Fitting a nanobody to a strand edge and a helical face on YcfA

An exposed strand edge wants backbone hydrogen bonds in precise register, while an oily helical face wants side chains that cover it without crowding. The site on our target, YcfA, has both, and a nanobody has to satisfy them together. All the structures and binding effects described here come from computation, not from experiment.

The target sequence is: MKSISGKEFAKILEQNGWQLLRINGSHHIYGKPNNPARISVPIHGNQALKPGLLRYFLKVANLTDNDL

The starting nanobody is: QVQLQESGGGLVQPGGSLRLSCTASESIFIASEMGWYRQISGKERELVARINLKTGKTDYSDSVKGRFTITRDNTKNTVYLQMNSLKRGDTAVYYCNARYEFQGFFLEIWGQGTQVTVSS

This is the structural model for those sequences.
């Protein structure tokens, strides 16, 4: 599984129909129609998501490894 | 898909009581906080009550203090909102919310909402 940061994950969300709903400080909050989740992404910093967490966020966003 | 299951809304007279419940149906991770928000028609969604699931600390909006009580059942991944002494101004759609915190990320899940109507 590819190692990606919060900033990179935010770009993937945008490419897959997730919309930036608001900005709270260093966090960008994303949502998508018909998905009950809101994902607050820290866009400053280079820390990669742990693989298990990345897998979980992909599931929440209805995405797969193919979308990375 | 991660979901919150809400129940307990309905129609009640002023001075009456209702109990809302909210269960997180997929709990690979334990939420750090759960709570209730409401949307009064024509207004923005506002906090009603929330509880930190790790510490048990609660937070209430001033408009419901002393009348509403949030509690938790960690064995069922469920929170309850006991609403007493209901007023017409409490009429709203009530939404359950769960927050998860991971590596500086926050995941927030919203319920679909349950209508509470207080009328004489």
């Amino acid at each position: 599984m590819k190692s990606i940061s919060g900033k990179e994950f935010a770009k993937i969300l945008e490419q897959n129909g997730w919309q930036l709903l608001r900005i709270n400080g260093s966090h960008h909050i994303y949502g998508k129609p018909n998905n009950p989740a809101r994902i607050s992404v820290p866009i400053h910093g280079n820390q990669a998501l742990k693989p298990g967490l990345l897998r979980y966020f992909l599931k929440v966003a209805n995405l797969t490894d193919n979308d990375l | 898909q991660v979901q919150l299951q809400e129940s307990g809304g309905g129609l009640v007279q002023p001075g009456g009581s209702l109990r809302l419940s909210c269960t997180a149906s997929e709990s690979i991770f334990i939420a750090s906080e759960m709570g209730w928000y409401r949307q009064i028609s024509g207004k923005e969604r506002e906090l009603v009550a929330r509880i930190n699931l790790k510490t048990g600390k609660t937070d209430y909006s001033d408009s419901v203090k002393g009348r509403f009580t949030i509690t938790r059942d960690n064995t069922k991944n469920t929170v309850y909102l006991q609403m007493n002494s209901l007023k017409r101004g409490d009429t709203a759609v009530y939404y359950c919310n769960a927050r998860y915190e991971f590596q500086g990320f926050f995941l927030e899940i919203w319920g679909q909402g349950t209508q509470v109507t207080v009328s004489s």

Numbering runs sequentially along each chain rather than following an antibody scheme. Mutations are always in the binder, and each variant is compared with the reference, the best design so far. At the start, the binder's CDR3 loop and the adjoining framework pair with the target's backbone at S40, R38 and P36, while CDR3 side chains reach the helix bearing L53, Y56, F57 and V60.

We begin with F105T, in CDR3, where the phenylalanine lies against target G6, V41, P42, L49 and F57. The model expects binding to fall. No reliable bound structure emerges, probably because threonine is too small and polar to fill this hydrophobic pocket.

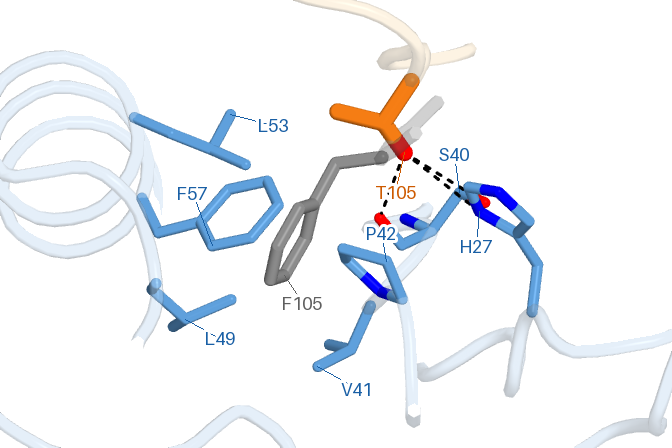
F105T near target V41, P42, L49 and F57, with the old side chain gray, the new one orange and target residues blue. Only one of the repeated predictions is pictured each time, with dashes for its possible hydrogen bonds; the discussion ignores those that don't recur across predictions.

Q103V replaces a CDR3 glutamine that hydrogen-bonds to the backbone of target A48 and K50 and touches L49 and L53. Predicted affinity drops below the reference. The complex is left uncertain, plausibly because valine has neither glutamine's reach nor its hydrogen-bonding amide.

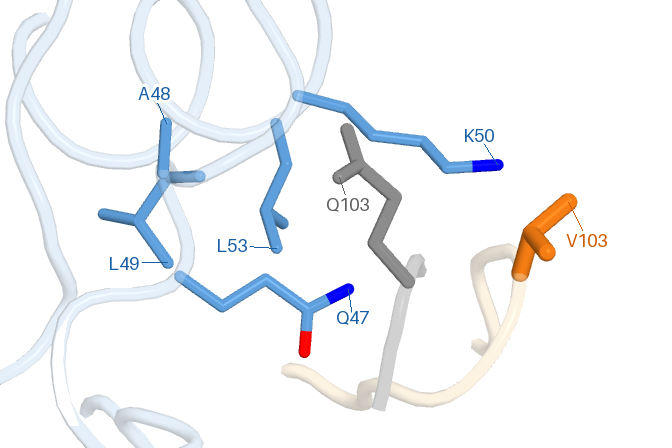
Q103V beside target A48, L49, K50 and L53.

F102A removes a CDR3 ring resting on target L53, Y56 and F57. The computed verdict is stabilizing, and this becomes the reference. Alanine keeps the L53 contact, and binder Y100 now reaches the whole patch, although binder V2 leaves target Y56 and F106 leaves target H27. The original ring may have been in its neighbor's way.

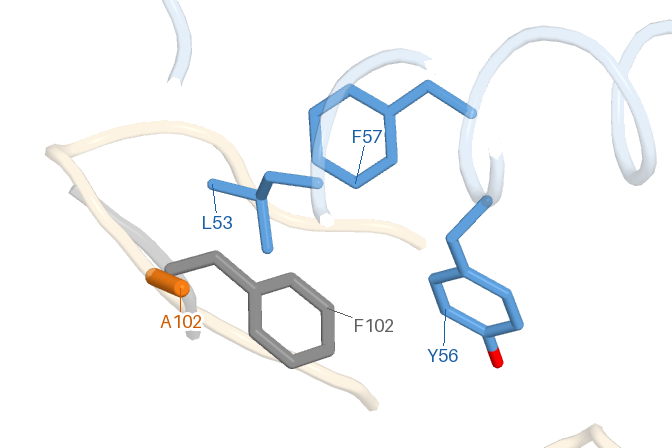
F102A facing target L53, Y56 and F57.

Q103I and F105H together replace the glutamine bonded to target A48 and K50 and the ring in the V41–F57 pocket. This variant is predicted to bind far more loosely. It has no trustworthy placement. Losing the amide and making the ring more polar could both hurt, but their shares cannot be separated.

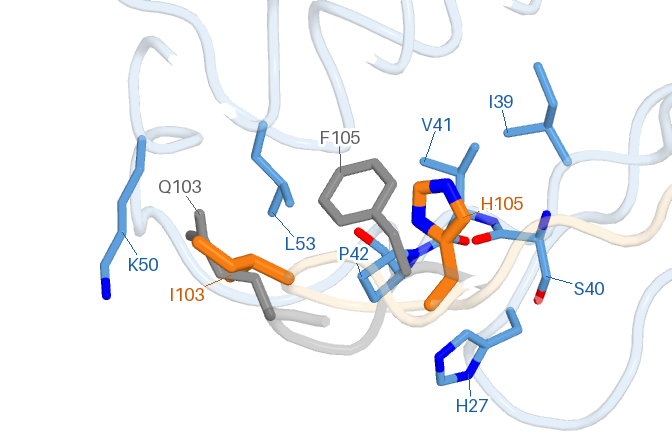
Q103I and F105H laid onto the earlier design's pose, near target V41, P42, K50 and L53.

F106G strips the side chain from a CDR3 residue that both touches target S40 and pairs with its backbone. Grafting it onto the reference improves the modelled grip, so it joins F102A. The backbone bond survives, and binder Q103 gains contact with target K50. The main chain seems to do the useful work here.

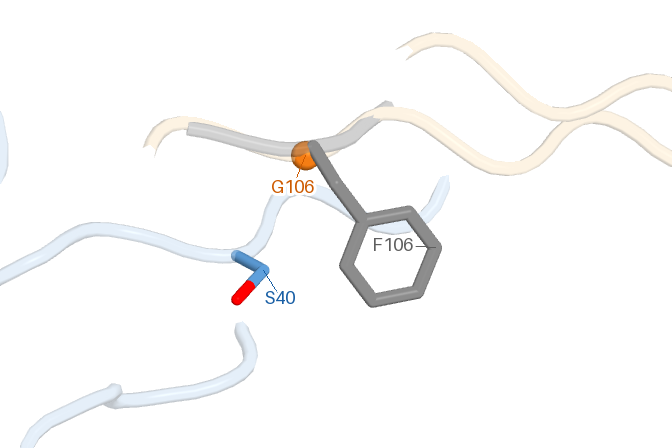
F106G next to target S40.

G106Y puts a ring on that glycine, whose only link is the backbone bond to target S40. The variant is predicted to engage less strongly than the reference. Tyrosine keeps the bond and touches S40, but binder Q103 loses its packing against target K50. As with phenylalanine, bulk here may nudge the loop out of position.

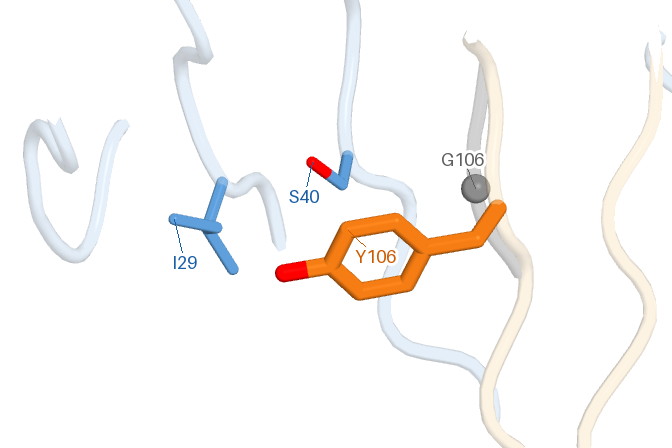
G106Y near target I29 and S40.

G104W and E108Q alter CDR3 residues whose backbones bond to target H27 and R38, respectively. The model expects binding to fall sharply. It settles on no clear complex. Tryptophan could crowd the loop and glutamine removes a charge, so either might contribute.

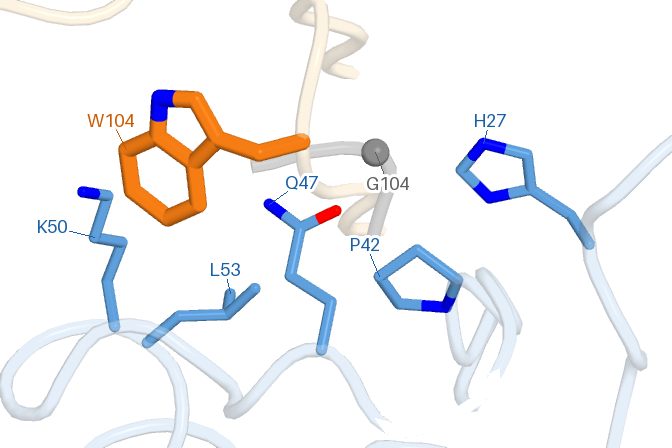
G104W among target H27, P42, Q47, K50 and L53.

G104V changes only the glycine bonded to target H27. Computed affinity is greatly diminished. The binder finds no dependable position, suggesting that the loop needs either the space glycine leaves or the backbone angles it permits.

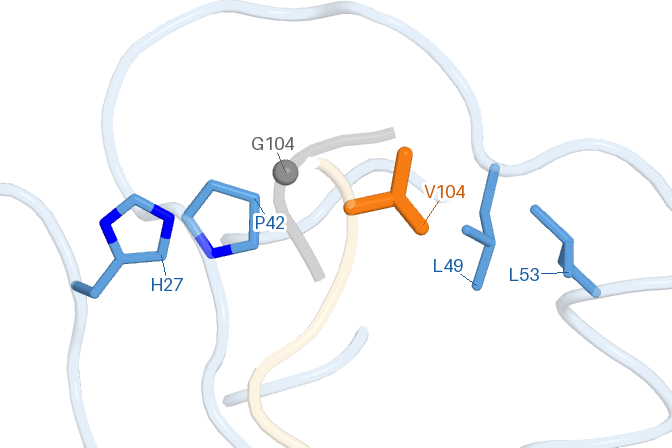
G104V laid onto the earlier design's pose, near target H27, P42, L49 and L53.

G104N tries a polar side chain at the same H27 contact. The prediction is strongly destabilizing. Again the bound structure is unresolved. Asparagine often substitutes for glycine in turns, so lack of room may be part of the problem.

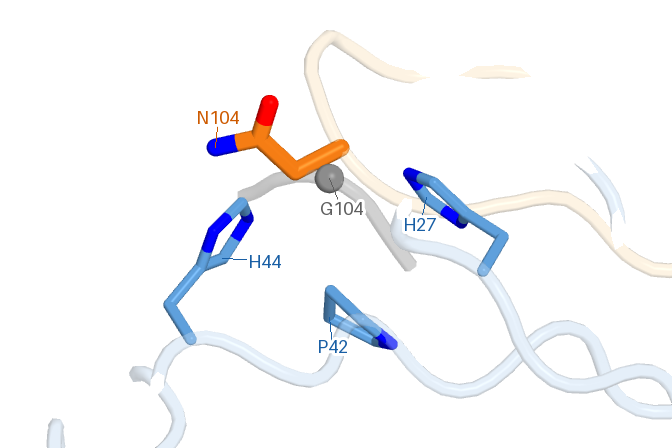
G104N near target H27, P42 and H44.

Y100D replaces the CDR3 tyrosine now resting on target L53 and F57. In the model, it binds much more loosely. No convincing complex forms, likely because a carboxylate would give up water to sit on an oily surface that offers little in return.

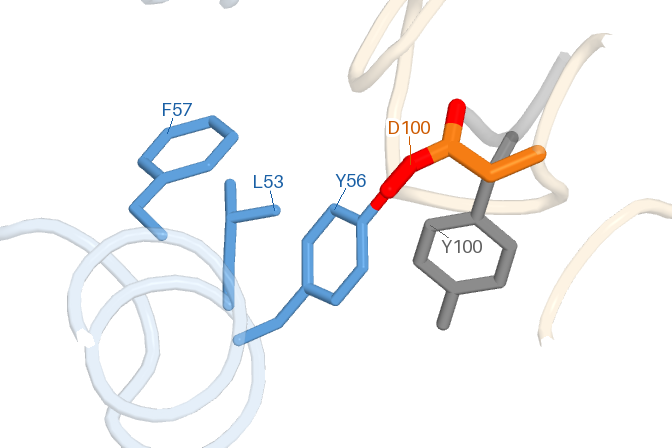
Y100D facing target L53, Y56 and F57.

G104S with E108Q revisits the backbone links to target H27 and R38. The pair greatly loosens the predicted grip. The arrangement is again uncertain. This fits a need for glycine at 104, though the second mutation prevents blaming serine alone.

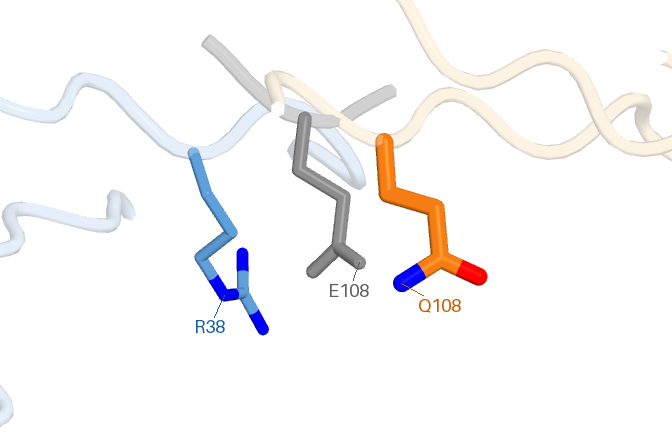
E108Q beside target R38.

Y100L and G106T change the tyrosine on target L53 and F57 and the glycine paired with S40. This variant is predicted to engage far more strongly, and becomes the reference. Leucine rests on target Y56, and threonine keeps the S40 bond. Binder F105 adds target A48, L107 adds I39, and I109 adds V60, while binder A102 leaves target L53 and Q103 leaves A48 and L49. Leucine may let the loop settle differently, and threonine favors strand geometry, but neither can be credited alone.

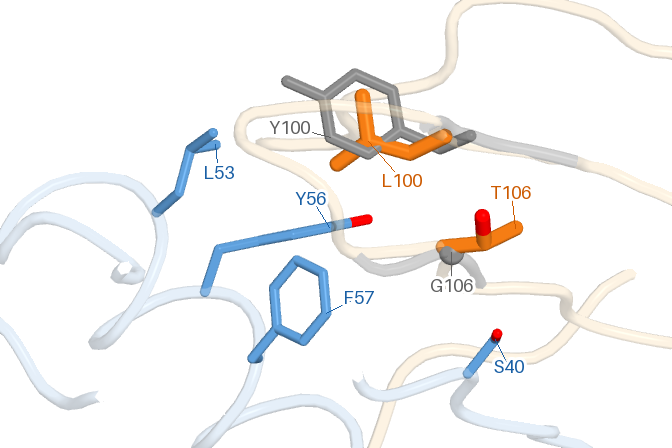
Y100L and G106T with target S40, L53, Y56 and F57.

Q103N shortens the glutamine that now touches target K50 and bonds to its backbone. The model expects binding to fall. Asparagine instead touches target Q47 and bonds to A48's backbone, while binder L100 gains target F57 and F105 gains S5 and Q47. Those additions apparently do not compensate, which suggests that glutamine's length matters along with its amide.

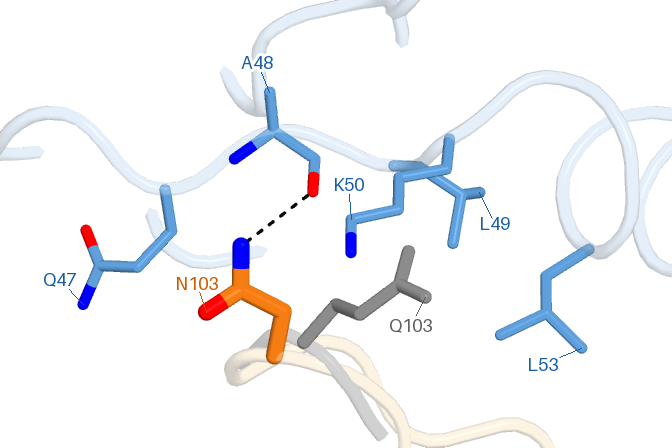
Q103N beside target Q47, A48, L49 and K50.

E108Q, on its own, neutralizes the glutamate paired with target R38's backbone. Predicted affinity is lower than the reference's. The pairing remains, but binder V2 loses target V60, E26 loses K59, and I30 loses its backbone bond to Y56. A negative charge may suit this positively charged target, though the local contacts do not explain those distant losses.

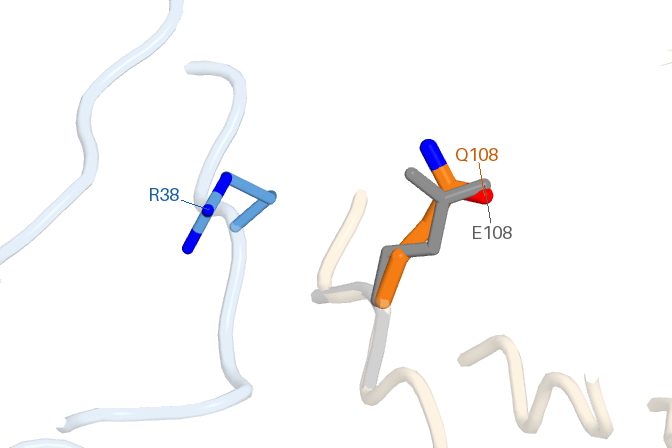
E108Q next to target R38.

A31I in CDR1 and N52K in CDR2 change residues with no lasting hold on the target. The computed verdict is destabilizing. Lysine stays out of contact, while isoleucine reaches target Y56 and binder I30 loses its backbone bond there. The new bulk may displace CDR1, but lysine's part is unknown.

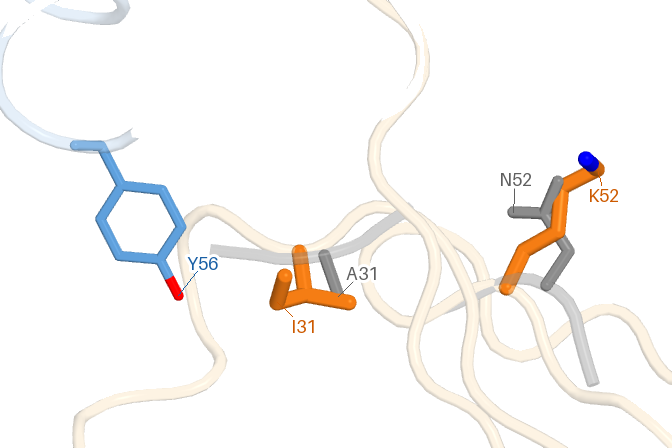
A31I and N52K, shown with target Y56.

I30R replaces a CDR1 isoleucine that lies against target Y56 and bonds to it through the backbone. The variant is predicted to bind far more loosely. Arginine still touches Y56, but the bond goes. Binder A102 regains target L53 and Q103 regains A48 and L49, while F105 loses target F9 and A48. A long, charged side chain here seems to unsettle the wider interface.

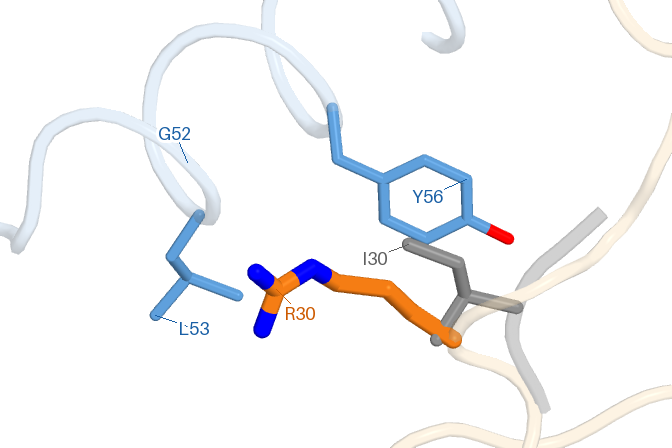
I30R near target G52, L53 and Y56.

F29S replaces a CDR1 ring that only grazes target Y56. The mutation greatly loosens the modelled grip. Serine makes no persistent contact, and the links from binder V2, E26 and I30 to target V60, K59 and Y56 break just as with E108Q. The ring probably supports CDR1's shape, a role its slight target contact would hide.

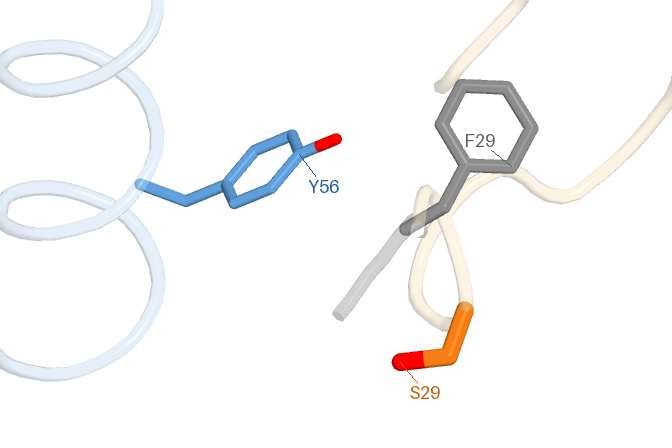
F29S near target Y56.

A31I alone enlarges the CDR1 alanine that has no regular target contact. It is predicted to engage less strongly than the reference. Isoleucine just brushes target Y56, while binder I30 loses its backbone bond there and L100 loses its packing. Binder Q1 gains target P36, but crowding around Y56 appears to outweigh that, even without N52K.

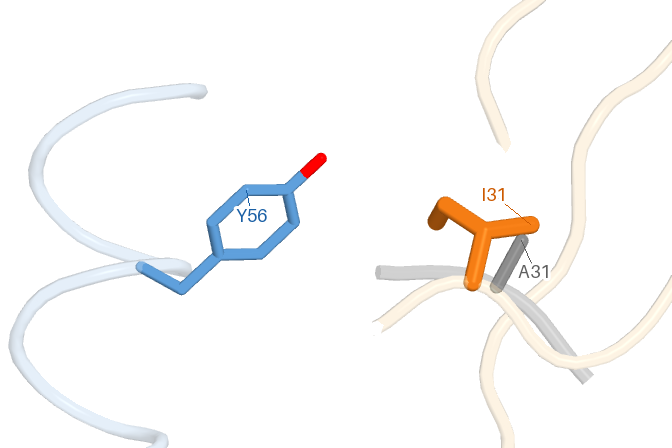
A31I beside target Y56.

The best design overall carries Y100L, F102A and F106T, the last reached by way of glycine. It is predicted to bind far better than the start, with a confidently modelled interface.

Its sequence is: QVQLQESGGGLVQPGGSLRLSCTASESIFIASEMGWYRQISGKERELVARINLKTGKTDYSDSVKGRFTITRDNTKNTVYLQMNSLKRGDTAVYYCNARLEAQGFTLEIWGQGTQVTVSS

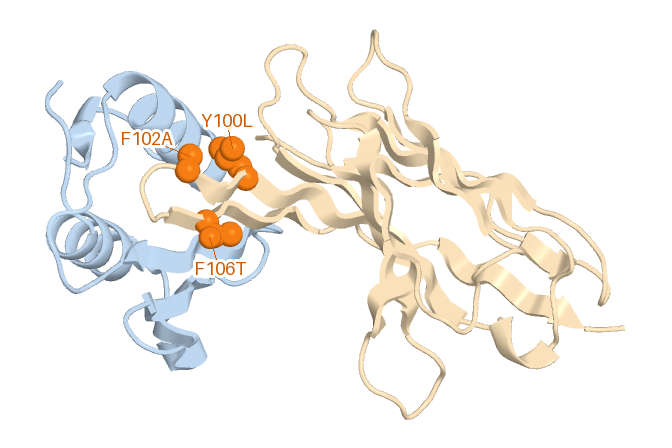
The final complex, with the target pale blue, the binder pale orange and side chains that differ from the start as orange spheres.

The predictions favor a binder that pairs the backbones of T106, E108 and W110 with target S40, R38 and P36. They prefer a compact residue to an aromatic ring at binder 106, a negative charge at 108, and glycine at 104 beside target H27. Binder F105 supplies a large nonpolar ring for the pocket around target V41, P42, L49 and F57, and Q103 a long amide for the backbone of K50.

On the target's helix, the predictions favor moderate hydrophobic coverage from binder L100, L107 and I30 around Y56, with small residues at 31 and 102 and the ring kept at 29. In the final model, binder V2 and I109 also cover target V60, and E26 forms a salt bridge with K59. The changes to avoid are charge at binder 30 or 100, any side chain at 104, and bulk that gains a contact at the expense of an existing hydrogen bond.